Mutations in a nanobody designed against a Holliday junction resolvase

A lone tryptophan, set in a helical surface rich in lysine and arginine, marks the site on the target, a Holliday junction resolvase from Bacillaceae. All structures and binding changes here are computed by a predictive model, not measured.

Target sequence: MIQLTIPGKPVPAVRMTQKSMYKNKYAQRYLLYKRKVGWIAKQHMKGKPIEGHVGVKLTHYIHGNRADIDNLFKGVTDALNKIVYKDDRQVKHMESRITPCKKEEQRTEIEIYELDSYGNIAN

Starting nanobody: QVQLQESGGGLVQAGGSLRLSCTTSGFTSSIYIMSWFRQAPGEEREFVGAINWGGDITDYADSVEGRFTISRDNAKNTFYLQMNSLKTEDTAVYYCARDKYTGGDYYGPFDPDVWGQGTQVTVSS

In silico complex, binder last:
Amino acid sequence: MIQLTIPGKPVPAVRMTQKSMYKNKYAQRYLLYKRKVGWIAKQHMKGKPIEGHVGVKLTHYIHGNRADIDNLFKGVTDALNKIVYKDDRQVKHMESRITPCKKEEQRTEIEIYELDSYGNIAN
Amino acid sequence: QVQLQESGGGLVQAGGSLRLSCTTSGFTSSIYIMSWFRQAPGEEREFVGAINWGGDITDYADSVEGRFTISRDNAKNTFYLQMNSLKTEDTAVYYCARDKYTGGDYYGPFDPDVWGQGTQVTVSS
């Protein structure tokens, strides 16, 4: 099982084109967040991406206004692609929740676990 | 030929301040993300923070949030790390780096393509 904490306000995925990257500040903020998530994950992995099926559990700690849970989930799982797993099609079980918190407690808790061929937690 | 050159490292007392510079050359555009990293002796390289090409959006590691500020001056091709309230734990070699993917592979993994040689920061108690 891999456990990661991404500090700071959770940032939702933003659909982007090359043109939108130049002008859309939400897109640029997501790109920086994606880089932070990716680096934290890369430091934790120490080795090759997981090759088998995985389950992903996310808990988003958010103060105040919040994005749609779908975009929060996508924001993290896209950032982990080619770092924790080779392809996001390896994700066969997903759990995501938003938990209210104080502003200074905002973060995303990430759990990633390997699955066997029957979809059960391996080992 | 793309090159990065860090400068401004040195010895400073705890609680002090230091400003690092990263001069860029050979860049064909200003559309890139720049990042700072650090590596303490015996430790793995650690993300410090990043800045967008406009200079108005930043993100930081939790350990430096509120104490460090990244900025850039595109007219001078220079990228800065202002370090305040320094702690002995901040002792490390500091590196600037450029993001490999600023366009086509937008959802690709983070992978800096150019690194500077590093500058030593030592914080004494």

Numbering is sequential along each chain and follows no antibody scheme. Every mutant carries two nanobody mutations made on the best design so far, so each outcome belongs to the pair.

The first mutant combines D59→W in CDR2 with Y107→I in CDR3. D59 touches target L32 and forms a salt bridge with K36, while the Y107 backbone hydrogen-bonds to target K34. Predicted recognition is poorer than in the starting design. W59 reaches target V11, Y33 and K36, and I107 only grazes K34. Salt bridges to target K36 and K42 disappear, which may outweigh the added packing.

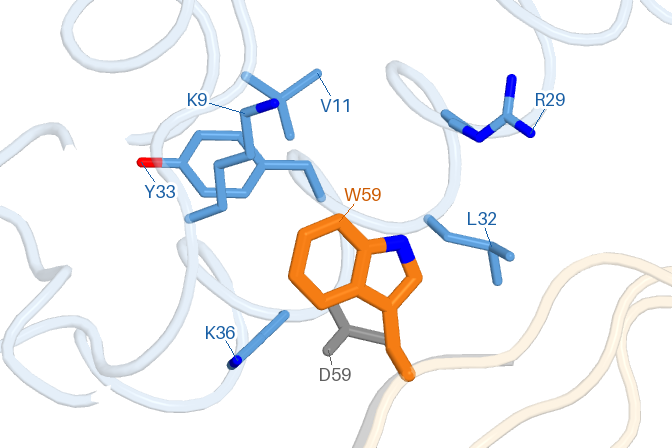
D59→W near target V11, Y33 and K36, with the old side chain gray, the new one orange and target residues blue. These views use one predicted model apiece and draw its polar contacts as dashes; only those that persist from model to model count as bonds in the text.

A50→K and I51→M alter CDR2, where A50 rests on target L32 and I51 scarcely reaches it. The predicted effect on binding is strongly negative. No reliable pose emerges; a long, charged lysine probably fits badly where alanine meets a leucine.

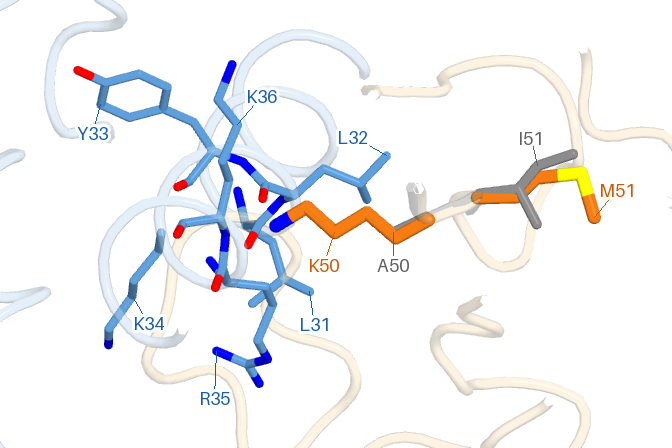
A50→K and I51→M, overlaid on the earlier pose, beside target residues L31 to K36.

G103→H and F110→Y alter CDR3, where G103 brushes target Q18 and M21 and F110 lies against target R35 and W39. This mutant is expected to bind about as strongly as the starting design, which is retained. H103 skims target Q18, and Y110 keeps R35 but leaves W39, suggesting that this ring's contact with the tryptophan is dispensable.

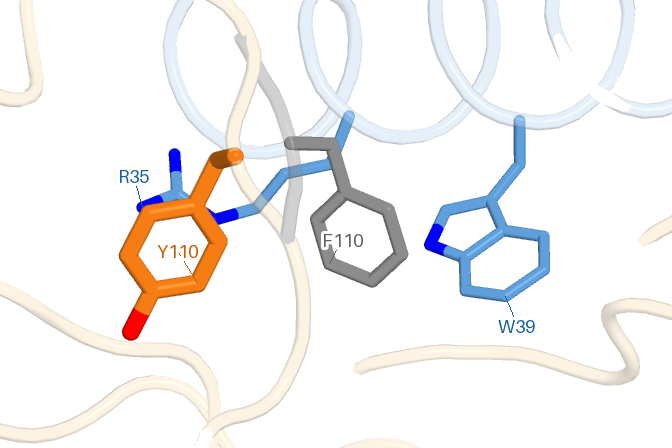
F110→Y with target R35 and W39.

N52→Y and D59→G replace the CDR2 residues that hydrogen-bond to target Q28 and pair with K36, respectively. Modelled recognition is far poorer than at the start, and the nanobody cannot be placed with confidence. Glycine cannot supply the salt bridge, and tyrosine may crowd the space asparagine occupies.

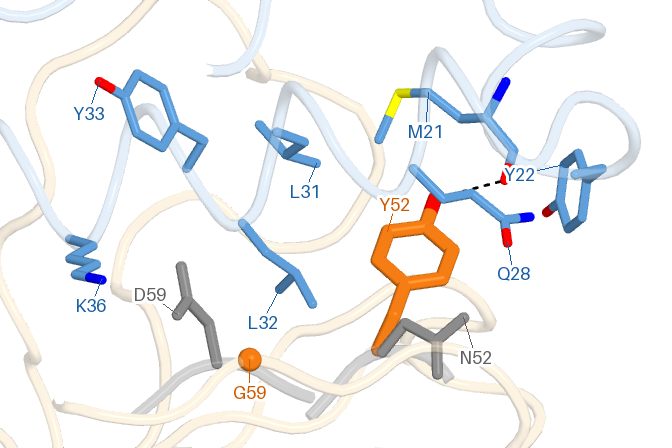
N52→Y and D59→G near target Q28, L32 and K36.

I57→N and Y106→V affect separate loops. In CDR2, I57 leans on target K25 and R29; in CDR3, Y106 covers target M16, M21 and L31 and bonds to K34 through its backbone. The computed effect on binding is strongly negative. No dependable complex results, plausibly because both mutations remove nonpolar surface.

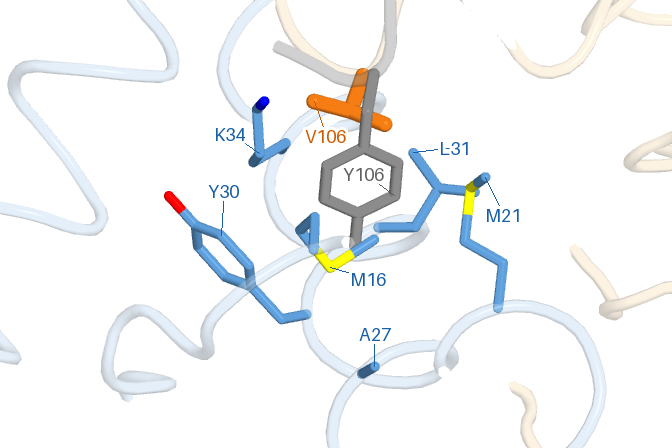
Y106→V among target M16, M21, L31 and K34.

I33→F changes a CDR1 residue touching target L31 and L32, and W53→M replaces the CDR2 ring lying against target M21, Q28 and L31. This mutant is predicted to bind much more weakly than the starting design, with no settled pose. Both replacements are hydrophobic, so shape seems to matter at one or both positions.

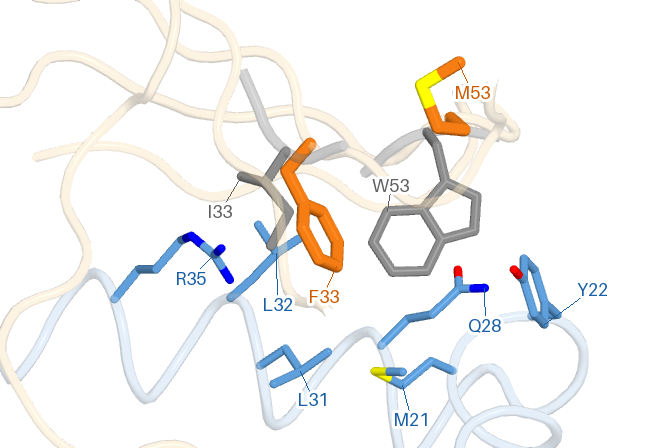
I33→F and W53→M near target M21, Q28, L31 and L32.

W53→T removes the same ring, and D59→F replaces the acidic partner of target K36. Predicted recognition is far poorer than at the start. The placement is uncertain, but threonine presumably covers much less than tryptophan, and phenylalanine cannot balance the lysine's charge.

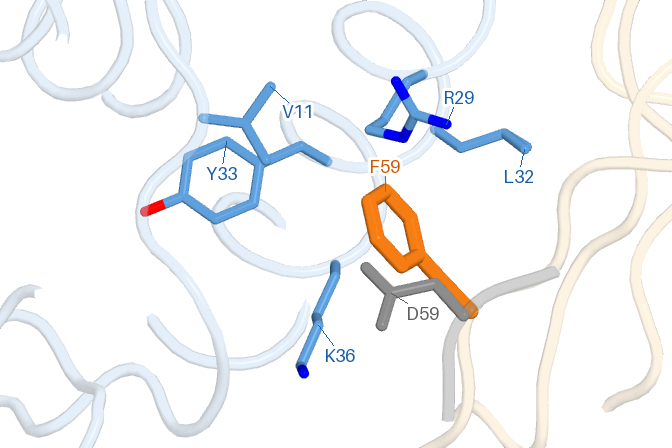
D59→F beside target L32, Y33 and K36.

G54→K adds a side chain at a CDR2 position without steady contact, and Y107→D replaces the tyrosine beside target K34. The predicted effect on binding is positive, and both mutations are carried forward. K54 hydrogen-bonds to the backbone of target Y22, despite the like charge of K25 nearby, and D107 trades target K34 for a hydrogen bond to N81. Nanobody T58 and Y101 also gain hydrogen bonds. These links, with an acid suited to the basic surface, may explain the gain.

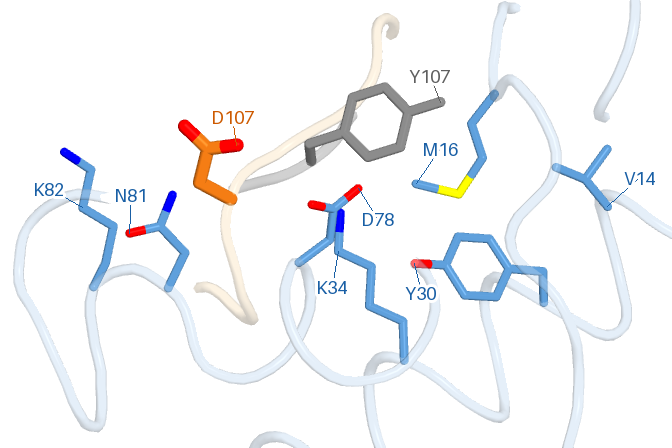
Y107→D near target K34, N81 and K82.

W53→I and D99→I follow. W53 now touches target M21 and Q28, while D99 in CDR3 forms a salt bridge with target R35. This mutant is expected to bind far more weakly than the best design so far. The nanobody adopts a different pose in which neither isoleucine holds a steady contact, suggesting that the ring, the acid or both help fix its orientation.

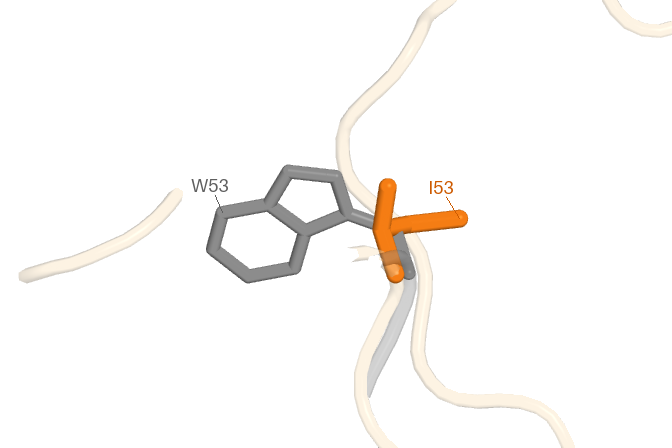
W53→I, with the previous nanobody overlaid on the new pose and no target residue near enough to draw.

I31→L changes a CDR1 contact with target M21. Y101→R replaces a CDR3 tyrosine that nestles among target M16, T17, Q18, M21 and L31 and hydrogen-bonds to the backbone there. Modelled recognition is far poorer than in the best design so far. No trustworthy pose is found; arginine may be ill suited to a largely nonpolar patch on a basic protein.

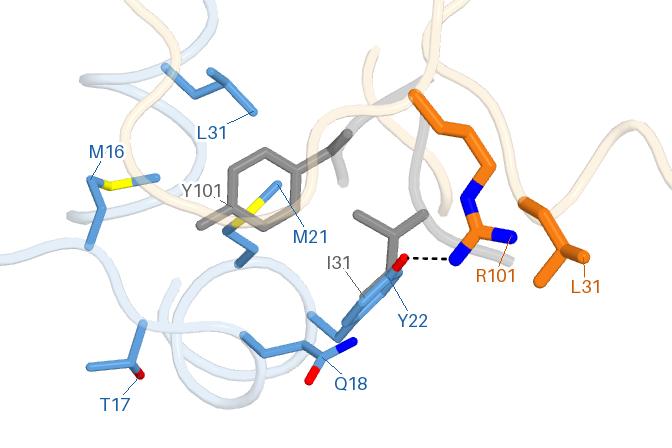
Y101→R and I31→L near target M16, M21, Y22 and L31.

I57→P and D99→P replace the isoleucine now resting on target Q28 and R29 and the acid paired with R35. The computed effect on binding is strongly negative, leaving the pose unresolved. Proline cannot form the salt bridge and may also distort either loop.

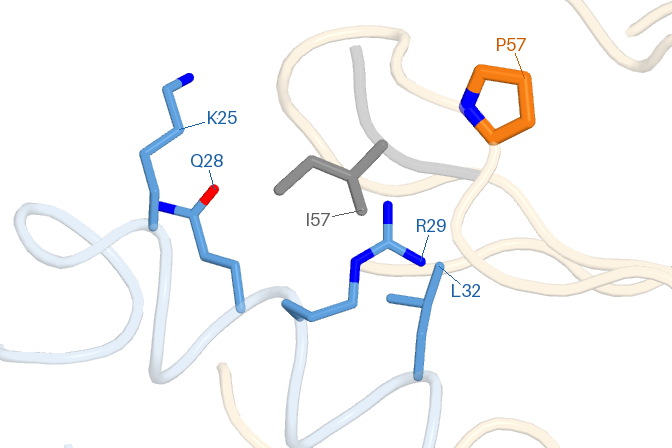
I57→P, overlaid on the earlier pose, near target K25, Q28 and R29.

D99→E lengthens the partner of target R35, and Y101→F removes the hydroxyl from the tyrosine bonded to the backbone of target M16 and T17. This mutant is predicted to bind more strongly and becomes the best design so far. The pose shifts: E99 keeps the salt bridge, F101 lies on target M16 and L31, and nanobody I33 and F47 now meet R35, although A50 and N52 lose contacts. The longer acid and less polar ring may together allow closer packing around the arginine.

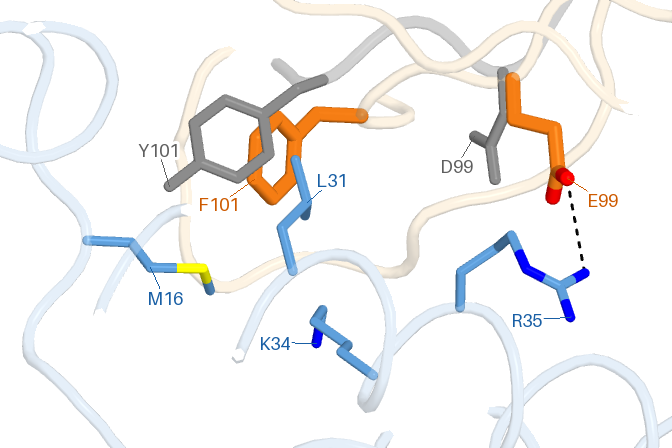
Y101→F and D99→E with target M16, L31, K34 and R35, the previous nanobody overlaid on the new pose.

G108→S and F110→I lie further along CDR3. The G108 backbone bonds to target K34, and F110 now touches target L31 and R35. Predicted recognition improves over the best design so far, and both mutations are kept. S108 preserves the bond, while I110 fits against target L31, K34 and R35 and bonds to K42 through its backbone. Neighboring P109 and D111 also gain packing, so a smaller, branched side chain may help the loop settle.

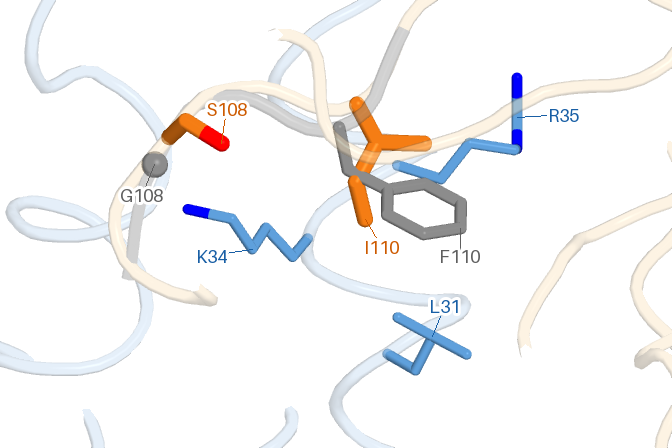
F110→I and G108→S beside target L31, K34 and R35.

S35→P changes a CDR1 residue that hardly reaches target R35, and D56→Y replaces the CDR2 acid paired with target K25. The predicted effect on binding is negative. P35 meets target W39 and Y56 hydrogen-bonds to Q28, but these gains apparently fail to offset the lost salt bridge and lost contacts with target Y22.

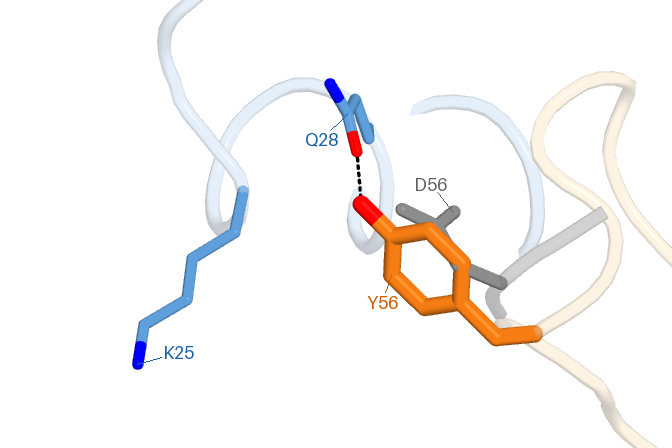
D56→Y with target K25 and Q28.

F101→Y and I110→F restore starting residues. F101 contacts target M16, L31 and K34, and I110 contacts target L31, K34, R35 and K42. This mutant is expected to bind more weakly than the best design so far. Y101 touches target M21 and L31, and F110 touches L31 and R35. Neither retains target K34, which may loosen the fit of CDR3.

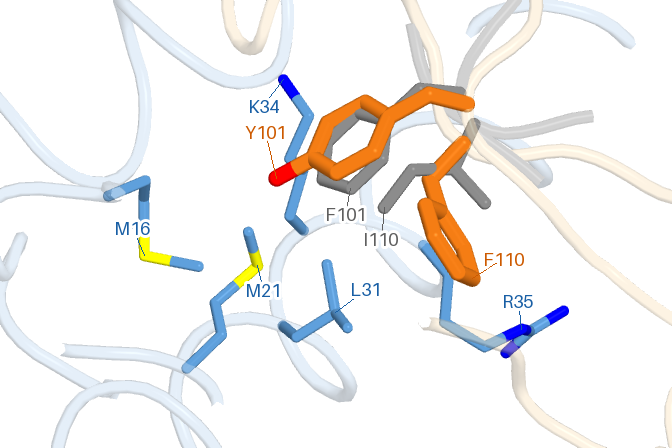
I110→F and F101→Y among target M16, M21, L31, K34 and R35.

S30→D alters a CDR1 serine hydrogen-bonded to target Y22, and I110→N replaces the isoleucine against target L31, K34 and R35. Modelled recognition is far poorer than in the best design so far. D30 loses the bond, and N110 holds only target R35. A polar amide is probably a poor match for leucine and the hydrocarbon stems of basic side chains.

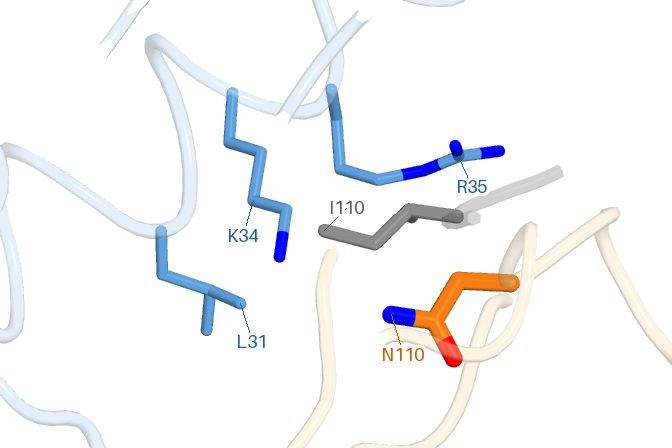
I110→N beside target L31, K34 and R35.

E99→D shortens the acid lying along target R35, while I110→F returns a ring to the position beside target L31, K34 and R35. The computed effect on binding is strongly negative. D99 keeps the salt bridge but loses its packing, and F110 exchanges target L31 and K34 for W39. Several starting contacts return, suggesting that the nanobody slips toward its original fit.

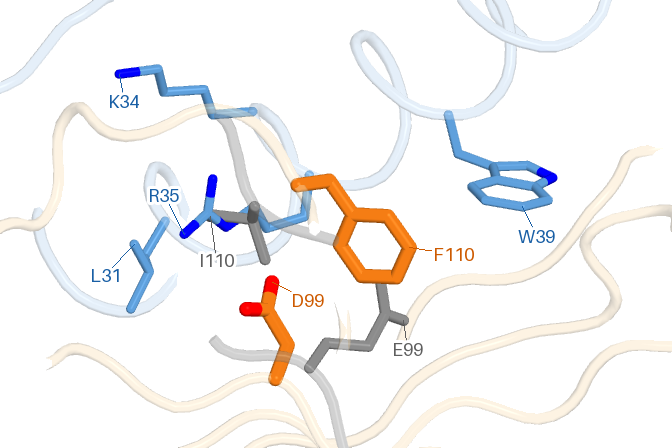
I110→F and E99→D near target L31, K34, R35 and W39.

I33→N and F101→Y add polarity where I33 touches target L31, L32 and R35 and F101 touches target M16, L31 and K34. This mutant is predicted to bind far more weakly than the best design so far. It yields no reliable pose, perhaps because the nonpolar cover over target L31 is disrupted.

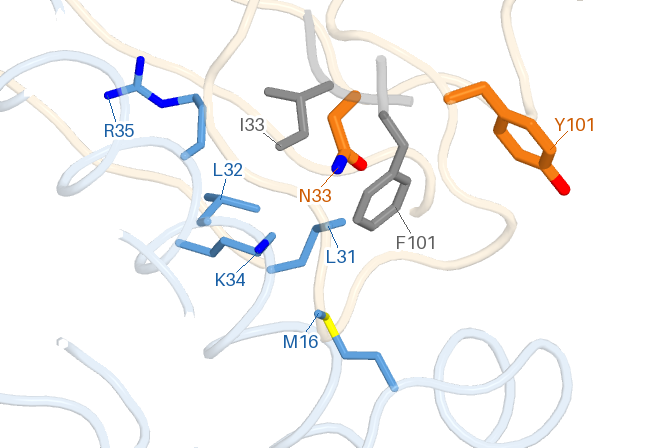
I33→N and F101→Y, overlaid on the earlier pose, near target M16, L31, L32 and R35.

The best design overall carries G54→K, D99→E, Y101→F, Y107→D, G108→S and F110→I. Its interface is modelled with confidence, and its predicted binding is far better than at the start.

Final nanobody: QVQLQESGGGLVQAGGSLRLSCTTSGFTSSIYIMSWFRQAPGEEREFVGAINWKGDITDYADSVEGRFTISRDNAKNTFYLQMNSLKTEDTAVYYCAREKFTGGDYDSPIDPDVWGQGTQVTVSS

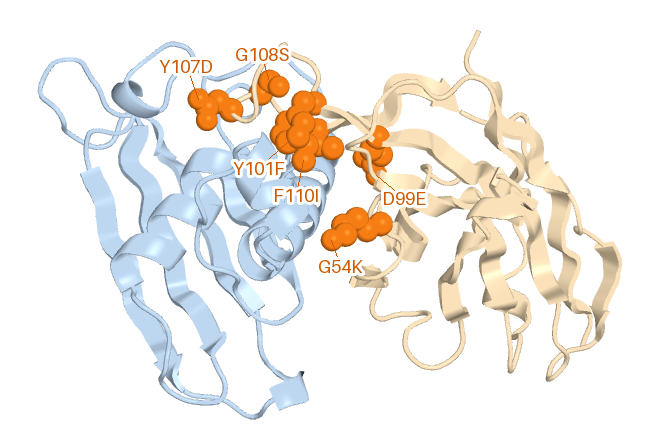
The final complex, with the target pale blue, the nanobody pale orange and side chains that differ from the start as orange spheres.

The predictions favor a closely fitted hydrophobic center over target M16, M21, L31 and L32 and the stems of K34 and R35. The nanobody supplies it with aromatic rings at 53 and 101 and branched aliphatic side chains at 33 and 110. I31, I57 and Y106 extend this cover, and framework F37 meets target W39. The predictions also favor acids opposite the target's basic residues: E99 for R35, D56 for K25, D59 for K36, D111 for K42 and E44 for K46. Polar residues are accommodated at nanobody positions 54, 107 and 108.

Because the mutations come in pairs, individual preferences remain inferences. On that basis, the predictions argue against removing the acids at 56, 59 or 99, shrinking W53 or Y106, placing asparagine or a positive charge in the hydrophobic center, crowding positions 33, 50 or 52, and introducing proline at 35, 57 or 99.